Redesign of an antibody Fv against the Vacuolar H+ transporting two-sector ATPase F subunit

The target was the F subunit of a vacuolar-type, proton-transporting ATPase from Pseudomonadota, and the binder was an antibody Fv made of a VH and a VL domain. Every complex described here was modelled, and every effect on binding is a calculated interface score rather than a laboratory result.

Target sequence: MQAVAFIGDELSATGFRLAGAAVFIVPPSEAGEALETARAESELVLIAAAHARTVSADLLDEALRSVRPLTVVVEDVLSRQPPPDLELEMRRALGVEIA

Starting Fv, VH and VL: VH: EVQLQQSGAELVKPGASVKLSCTASGFTSTDPYMHWVKQRPEQGLEWIGRIDLKLLTTKYDPKFQGKATITADTSSNTAYLQLSSLTSEDTAVYYCARGSAMEYWGQGTTLTVSS VL: DIVLTQSQKFMSTSVGDRVSVTCKASQNVSIWVAWYQQKPGQSPKALIYSASKRFSGVPDRFTGSGSGTDFTLTISNVQSEDLAEYFCQQNYDDPHTFGGGTKLEIK

A model of the two together, with the target as the first chain:
């Protein structure tokens, strides 16, 4: 069981890998399979927007509604920073205390 | 030492079915994908579909829906391609290929459909 | 379906030359293009993935470049054993598709 997984391309994965996430660097065509695998193995799943777009609506909806594991769509590398609530969830999942 | 060994050549009649196999050995990769690819001399390479060997889920090119069925036996590291209702258009070499970007290819299986 | 077009079906070159094989996608596929070499009577051999990364064991003279819609496989210092057909493939979207191939002849 991993704390955090990230699904996306290599460029987007750099920051998440440094934060200790298990990284699924896959083409968008494989995003559905990667999401199923990551959801079985992680507490928090982050999926890049480009990859989430290709996942079937049913699978993505199920993932986003689930409380455990939590799944969040994240912006691509061009956003430069994750949203604040995403950062908090990553820190909690990786065991980093937030003051 | 990574190998994909495919089953032998097949000569079959129109209307029959055939099941081709591909056995993997020597793999240490965590990449779970096995693809099947059809090649005819003047038609080039055509992706039939893939199986995720961890999830056992499949994806197909719509052109092969109803024609092709991909299965696997994970205990023997073997993937299968079943082709039904064979016609002369199914005469081809069929390859298995392992990995998301098809890093490893089998030797190919020649299927001939002839009346 | 995403169509990959290799506009040159045949190319002729000499040992020591530099040759470029092109592949154009009908829509943006980002970096998700791979290149394969198929020698006469053999199965395909993987050369390049993710547009520019060489698979293990592939000689340095094979380089890949491009992103989006335009991709190139460049063979520098061509060798006689490079006589083959070269295919691009995209795995950005299902179904995966291949280019029509470029046959390289070595004089």
């Amino acid at each position: 069981m991993q704390a955090v997984a990230f699904i996306g391309d290599e460029l987007s994965a750099t920051g998440f890998r440094l934060a200790g996430a298990a990284v699924f660097i896959v083409p968008p065509s494989e995003a559905g399979e990667a999401l199923e695998t990551a959801r079985a193995e992680s507490e928090l799943v982050l999926i890049a927007a480009a990859h989430a777009r290709t996942v079937s609506a049913d699978l993505l909806d199920e993932a986003l509604r689930s409380v455990r594991p939590l799944t969040v769509v994240v912006e691509d590398v061009l956003s430069r920073q994750p949203p604040p609530d995403l950062e908090l969830e990553m820190r909690r999942a990786l065991g980093v205390e937030i003051a | 030492e990574v190998q994909l060994q495919q089953s032998g050549a097949e000569l079959v009649k129109p209307g029959a079915s055939v099941k081709l196999s591909c056995t993997a050995s020597g793999f240490t990769s965590t990449d779970p994908y096995m693809h099947w690819v059809k090649q005819r001399p003047e038609q080039g390479l055509e992706w039939i579909g893939r199986i995720d060997l961890k999830l056992l889920t499949t994806k197909y090119d719509p052109k092969f829906q109803g024609k092709a069925t991909i299965t696997a036996d994970t205990s023997s590291n073997t993937a299968y391609l079943q082709l039904s209702s064979l016609t002369s258009e199914d005469t081809a070499v069929y390859y298995c290929a392992r990995g998301s970007a098809m890093e490893y290819w089998g030797q190919g299986t020649t299927l001939t459909v002839s009346s | 379906d995403i169509v990959l077009t290799q506009s040159q079906k045949f190319m002729s070159t000499s040992v020591g030359d530099r040759v470029s094989v092109t592949c154009k996608a009908s829509q943006n596929v980002s970096i998700w293009v791979a290149w394969y070499q198929q020698k006469p009577g053999q199965s395909p051999k993987a050369l390049i993935y993710s547009a520019s990364k060489r698979f293990s064991g592939v000689p340095d003279r094979f380089t890949g470049s491009g992103s989006g819609t335009d991709f190139t496989l460049t063979i520098s210092n061509v060798q006689s054993e490079d006589l083959a057909e070269y295919f691009c493939q995209q795995n950005y979207d299902d179904p995966h598709t291949f280019g029509g191939g470029t046959k390289l002849e070595i004089k």

Residues were numbered sequentially along each chain. In the starting model, VH lay over an acidic stretch of the target. Its R50 formed a salt bridge with target E33 and a hydrogen bond to the backbone of S29, Y33 packed on E30 and E33, L55 packed on E33 and E36, and S100 hydrogen-bonded to E30. VL covered the neighbouring proline-rich loop. There W32 packed on D9, V26, P27 and P28, N91 on P27, and Y92 on P28, while Y92 also hydrogen-bonded to R53. Each design below was compared with the best one before it, termed the parent.

1. The first design combined VH R50Q with VL Y92D. Variant R50Q/Y92D, scored against the target, gave a large predicted loss in affinity, and the parent was retained. In the parent, R50 bridged to target E33 and Y92 packed on P28 and hydrogen-bonded to R53. The variant could not be placed reliably, so its own contacts are unknown. Glutamine carries no charge to pair with E33, and aspartate has no ring to lay on a proline; either change may have contributed.

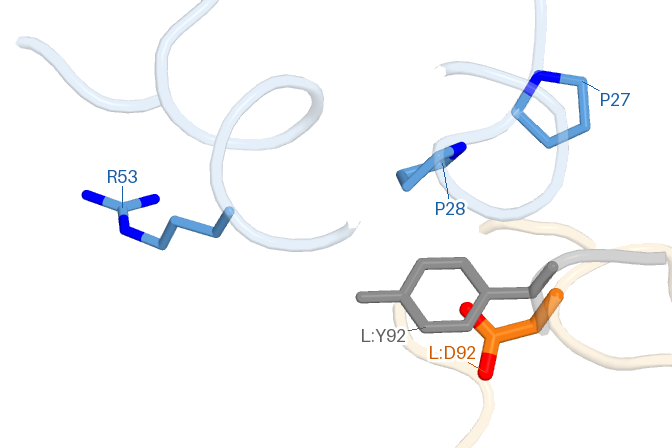
VL Y92D near target P27, P28 and R53, with the old side chain in gray, the new one in orange and the target residues in blue. Only one of the repeated predictions is pictured each time, with dashes for its possible hydrogen bonds; a bond that most other predictions lack is treated as absent in the text.

2. The second design carried VH Y33A, VL W32M and VL Y92L. Tested in the model, the triple variant was expected to fall far behind the running best, which stayed in place. All three mutations removed an aromatic ring: Y33 had packed on target E30 and E33, W32 on D9, V26, P27 and P28, and Y92 on P28. No dependable pose was obtained. The shared loss of aromatic surface is a plausible cause, though the three contributions cannot be separated.

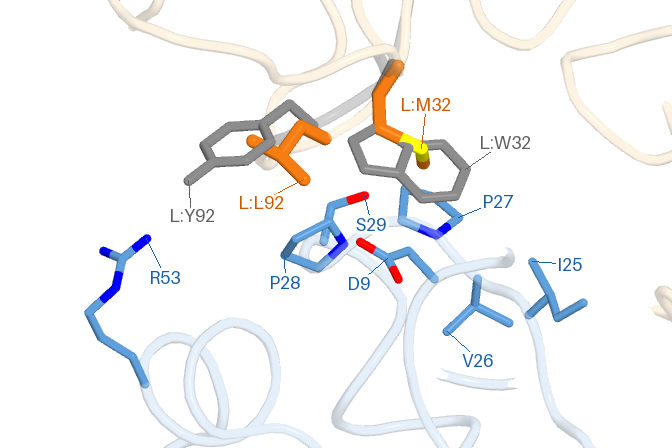
VL W32M and Y92L, laid onto the parent's pose, near target V26, P27, P28 and R53.

3. The third design joined VH K54Q, VH S100H and VL D93T. As far as binding the target went, the combination was predicted to be strongly detrimental, and the parent was kept. K54 had formed a salt bridge with target E41 and S100 a hydrogen bond to E30, whereas D93 made only slight contact with S29. Glutamine cannot replace the charge of lysine, which may have mattered, but the variant's binding mode was too uncertain to show which mutation did the harm.

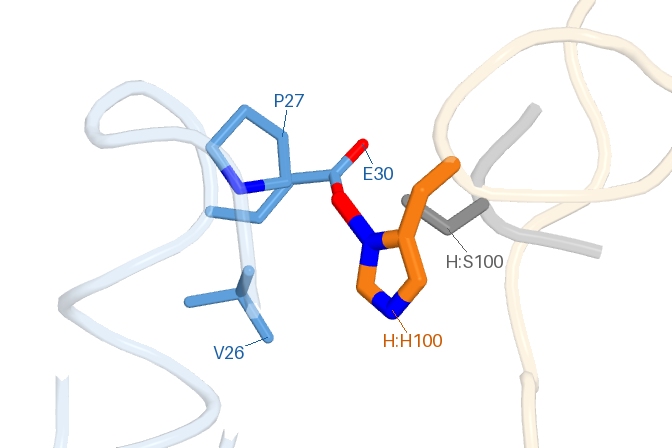
VH S100H near target V26, P27 and E30.

4. The fourth design placed VH R50N, L55R and T57R together. The variant was scored, and the predicted verdict was beneficial; it became the new parent. N50 kept no stable contact with the target, so the bridge from R50 was lost. In exchange, R55 bridged to target E36 and hydrogen-bonded to T37 and the backbone of E33, and R57 bridged to both E33 and E36. K59 also gained a bridge to E33. Added positive charge facing two glutamates probably outweighed the loss at position 50, although the mutations were not tested apart.

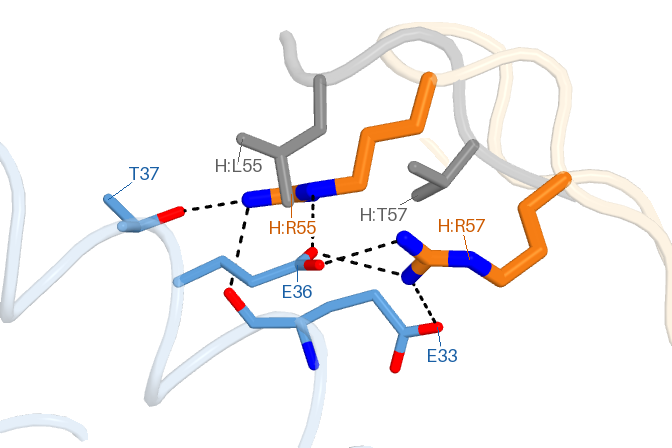
VH L55R and T57R near target E33, E36 and T37.

5. The fifth design replaced two neighbouring basic residues, through VH K54Y and R55Y. Following these mutations, the binder–target complex showed severely impaired binding in the prediction, and the parent remained. K54 had by now only a marginal contact with target T37, while R55 held E36 through a salt bridge. Tyrosine offers a ring but no positive charge, a likely handicap beside glutamates. The variant's pose was not trustworthy enough to reveal what replaced these contacts.

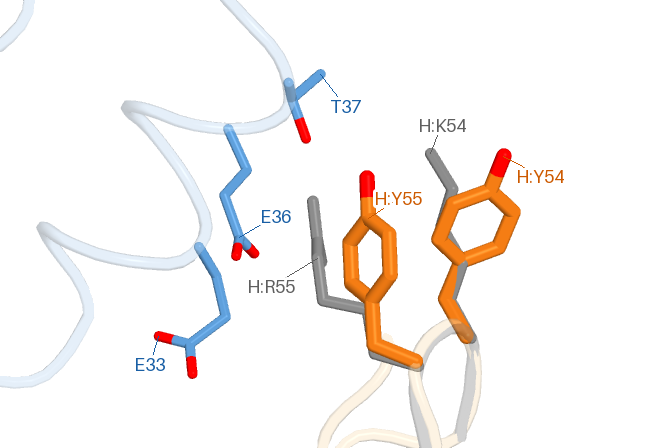
VH K54Y and R55Y, laid onto the parent's pose, near target E33, E36 and T37.

6. The sixth design paired VH S100G with VL S30N. Variant S100G/S30N, scored against the target, gave a large computed loss in affinity, and the parent was not replaced. S100 had hydrogen-bonded to target E30, and S30 had only grazed D9. Glycine has no side chain with which to keep such a hydrogen bond, which may explain part of the loss. With no reliable pose and two mutations, the cause stayed open.

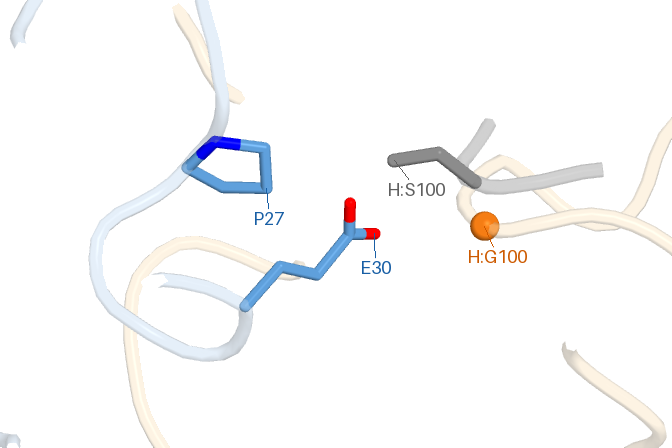
VH S100G near target P27 and E30.

7. The seventh design made one mutation, VL Y92R. When tested in the model, it was expected to come out far behind the running best, and the parent was kept. The contacts do not account for this: Y92 and R92 alike packed on target P28 and shared a backbone-to-backbone hydrogen bond with S29. Loss of the aromatic ring is one possible reason.

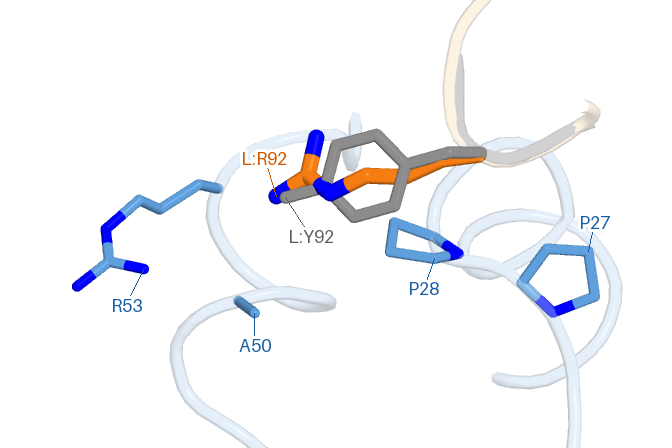
VL Y92R near target P27, P28, A50 and R53.

8. The eighth design combined VH R55K with VL W32S. As far as binding the target went, the pair was predicted to be strongly detrimental, so the parent stood. R55K preserved the positive charge facing target E36, whereas W32S replaced a large ring, packed on D9, I25, V26, P27 and P28, with a small polar group. The lost aromatic surface may have cost more, but the variant had no credible pose and neither mutation was tested alone.

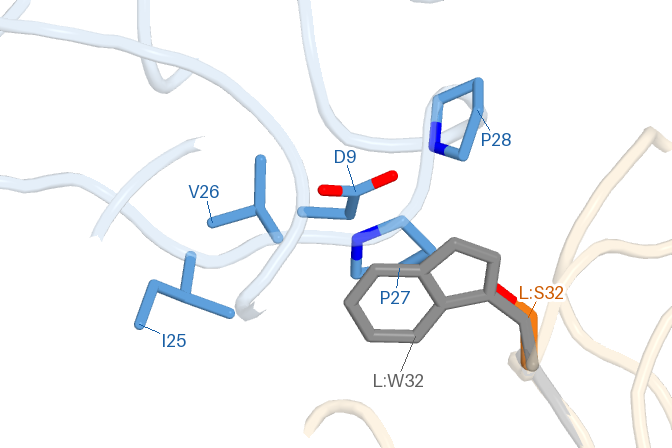
VL W32S, laid onto the parent's pose, near target D9, I25, V26, P27 and P28.

9. The ninth design carried only VH S100R. The variant was scored, and the predicted verdict was inconsequential; the parent was retained. R100 exchanged the hydrogen bond of S100 to target E30 for a salt bridge with the same residue, and it also packed on P27. Meanwhile, VL W32 lost its packing on D9 and P28, and VL N91 its packing on P27. The new charge pairing was probably offset by these losses.

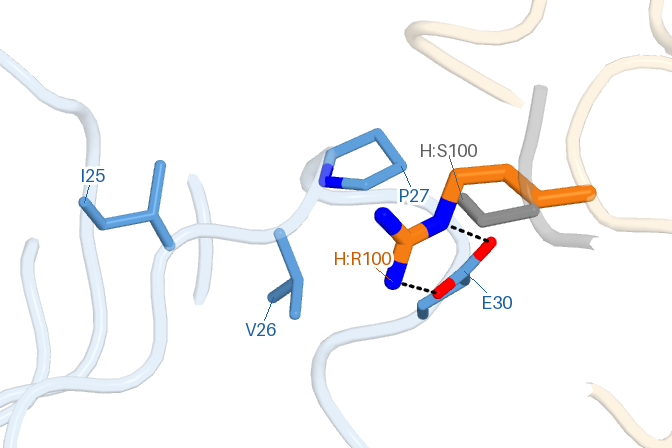
VH S100R near target I25, V26, P27 and E30.

10. The tenth design tested VH R55T alone. Following this mutation, the complex showed severely impaired predicted binding, and the parent was kept. R55 had bridged to target E36 and hydrogen-bonded to T37 and the backbone of E33, whereas T55 made no lasting contact. R57 also lost its bridge to E33. The short, uncharged threonine probably could not replace the arginine's pairing with the glutamates.

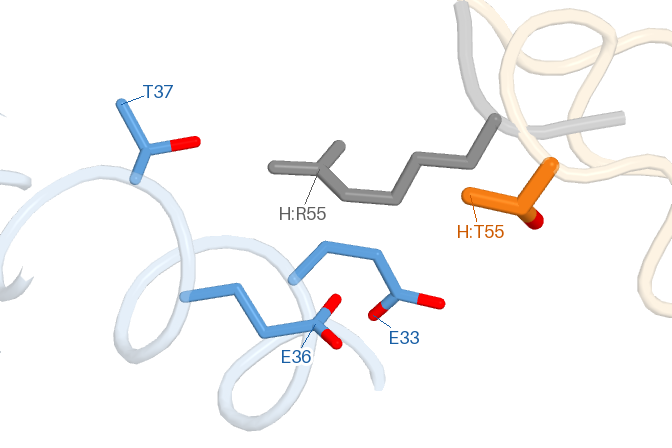
VH R55T near target E33, E36 and T37.

11. The eleventh design joined VH K59Y and VL K53R. Variant K59Y/K53R, scored against the target, gave a large predicted loss in affinity, and the parent remained. K59 had bridged to target E33 and hydrogen-bonded to the backbone of S29, while K53 had bridged to E10. K53R conserved its charge but K59Y did not, which makes the latter the likelier source of harm. The pose was too uncertain to confirm this.

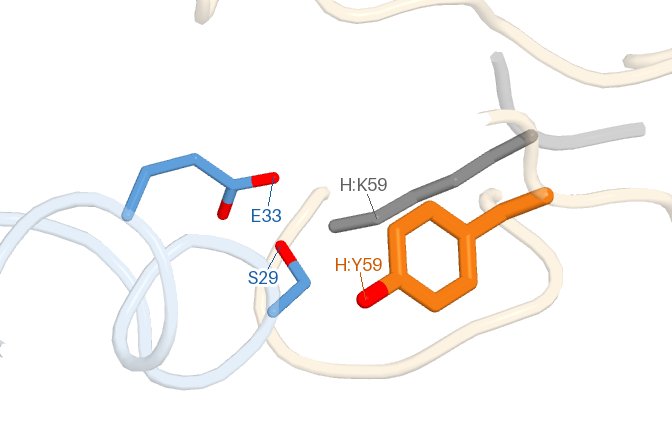
VH K59Y near target S29 and E33.

12. The twelfth design changed VH Y33F, N50R and D52N. When tested in the model, it was expected to come out far behind the running best, which was not replaced. Y33 had packed on target E30 and hydrogen-bonded to E33, N50 had made no steady contact, and D52 had sat close to E33 with the same negative charge. N50R and D52N both looked electrostatically reasonable, so charge alone does not explain the result. Phenylalanine's lack of a hydroxyl may have contributed, but no dependable pose was available.

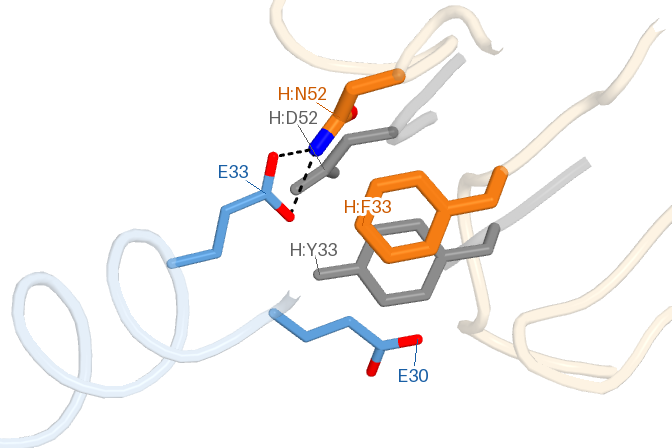
VH Y33F and D52N near target E30 and E33.

13. The thirteenth design paired VH Y33K with VL D93H. As far as binding the target went, the pair was predicted to be plainly detrimental, and the parent was kept. K33 still packed on target E30 and replaced the hydrogen bond to E33 with a salt bridge, while H93, like D93, made only slight contacts. The interface therefore looked largely preserved. The missing tyrosine ring may have counted, though the contacts do not settle the matter.

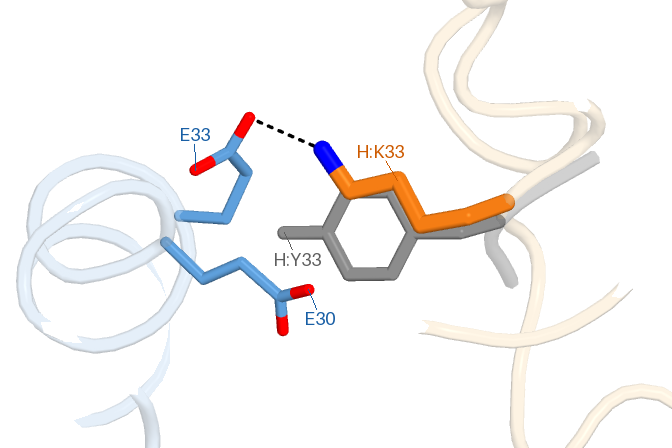
VH Y33K near target E30 and E33.

14. The fourteenth design made the single mutation VL N91H. The variant was scored, and the predicted verdict was beneficial; it became the new parent. H91 kept the hydrogen bond that the backbone at this position made to target S29, but lost the packing of N91 on P27. VL W32 also gave up its packing on D9 and P28, while VH Y33 gained packing on E33. These changes largely point the other way, so the contacts do not clearly explain the gain.

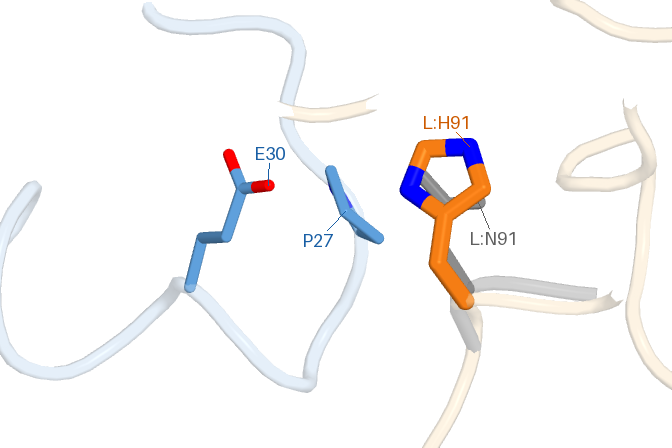
VL N91H near target P27 and E30.

15. The fifteenth design combined VH Y33K with VL Y92L. Following these mutations, the complex showed severely impaired predicted binding, and the parent stood. Y33 had packed on target E30 and E33 and hydrogen-bonded to E33, and Y92 had packed on P28. Both mutations removed aromatic rings, a plausible shared weakness, but the variant could not be placed with confidence.

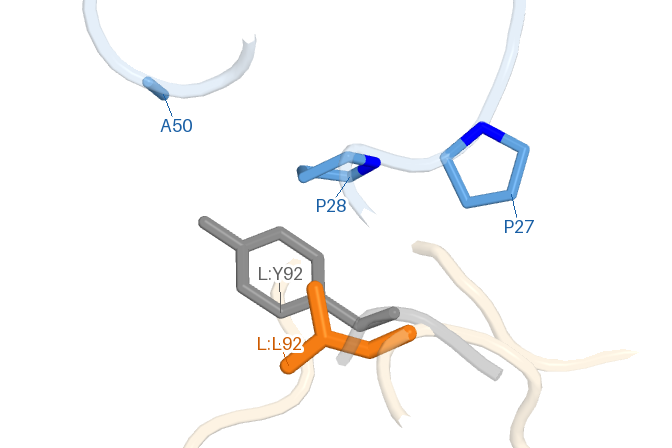
VL Y92L near target P27, P28 and A50.

16. The sixteenth design carried VH Y33F and VL W32R. Variant Y33F/W32R, scored against the target, gave a large computed loss in affinity, and the parent was retained. W32 had packed on target I25, V26 and P27, a mostly nonpolar surface to which a charged arginine is probably poorly suited. Y33F also removed the hydroxyl of a residue that had hydrogen-bonded to E33. Without a reliable pose, the two effects could not be divided.

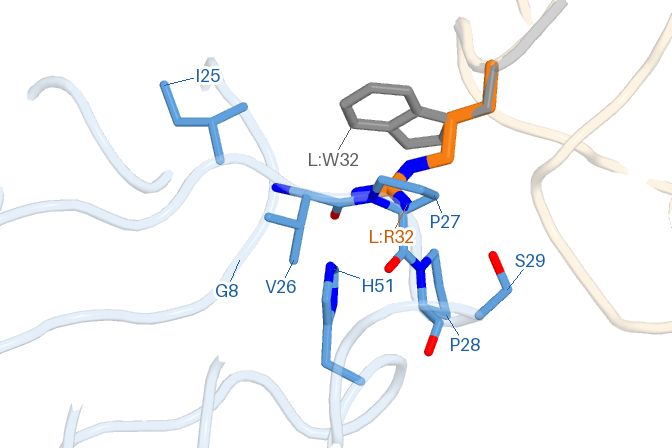
VL W32R, laid onto the parent's pose, near target I25, V26, P27 and P28.

17. The seventeenth design joined VH N50R with VL D94F. When tested in the model, it was expected to come out ahead of the running best, and it replaced the parent. R50 regained the salt bridge with target E33 and the hydrogen bond to the backbone of S29, although K59 lost its equivalent contacts. F94 packed on S29, which D94 had only touched, and the neighbouring D93 gained a bridge to R53. The restored charge pairing probably helped, but the share due to F94 is unknown.

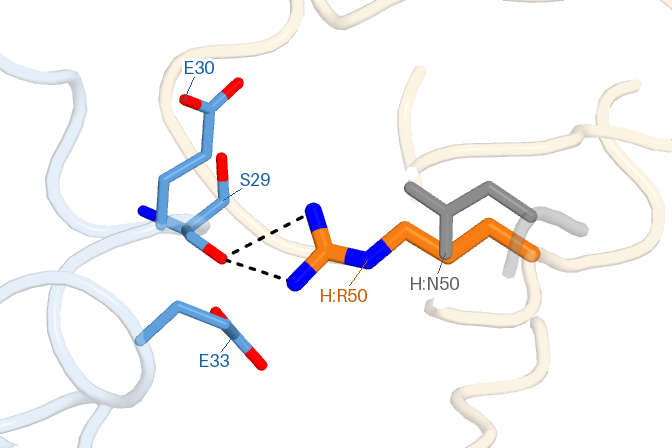
VH N50R near target S29, E30 and E33.

The seventeenth design was the overall best, with predicted binding far better than that of the starting Fv. It differed from the start by VH L55R and T57R and by VL N91H and D94F, position 50 having returned to arginine.

Final Fv, VH and VL: VH: EVQLQQSGAELVKPGASVKLSCTASGFTSTDPYMHWVKQRPEQGLEWIGRIDLKRLRTKYDPKFQGKATITADTSSNTAYLQLSSLTSEDTAVYYCARGSAMEYWGQGTTLTVSS VL: DIVLTQSQKFMSTSVGDRVSVTCKASQNVSIWVAWYQQKPGQSPKALIYSASKRFSGVPDRFTGSGSGTDFTLTISNVQSEDLAEYFCQQHYDFPHTFGGGTKLEIK

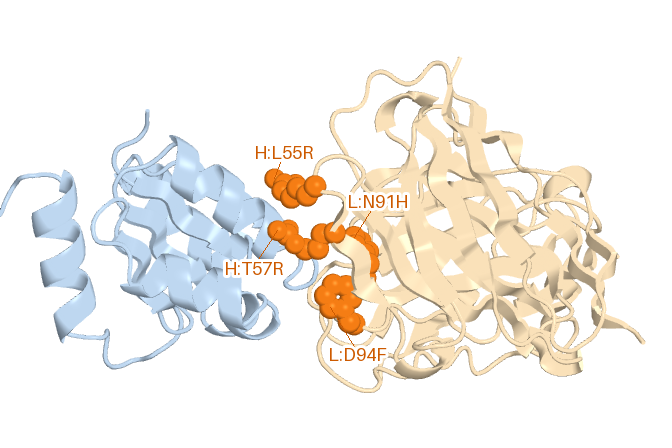
The whole final complex, with the target in pale blue, the binder in pale orange, and the side chains that differ from the start as orange spheres.

Taken together, the predictions favored a binder with two distinct faces. Against target E33 and E36, they favored positive charge on VH. The clearest case was R55, since changing it alone to threonine was costly; R57 and R50 bridged to the same glutamates, but were only tested in company. Asparagine at position 50 was tolerated when R55 and R57 arrived with it. Uncharged replacements at K54 and K59 appeared only in losing combinations and are best treated with caution.

Against target I25, V26, P27 and P28, the predictions favored aromatic side chains on VL. Y92 was best kept, since arginine alone was harmful there and aspartate and leucine failed in combinations. W32 also seemed worth keeping, although serine, methionine and arginine were never tried there by themselves. Between the two faces, VH Y33 was best left as tyrosine, with the same reservation about alanine, phenylalanine and lysine. At VH S100, serine and arginine scored alike, while glycine and histidine occurred only in failed combinations. VL H91 was favored on its own evidence, though without a clear structural reason, and VL F94 was supported only alongside R50.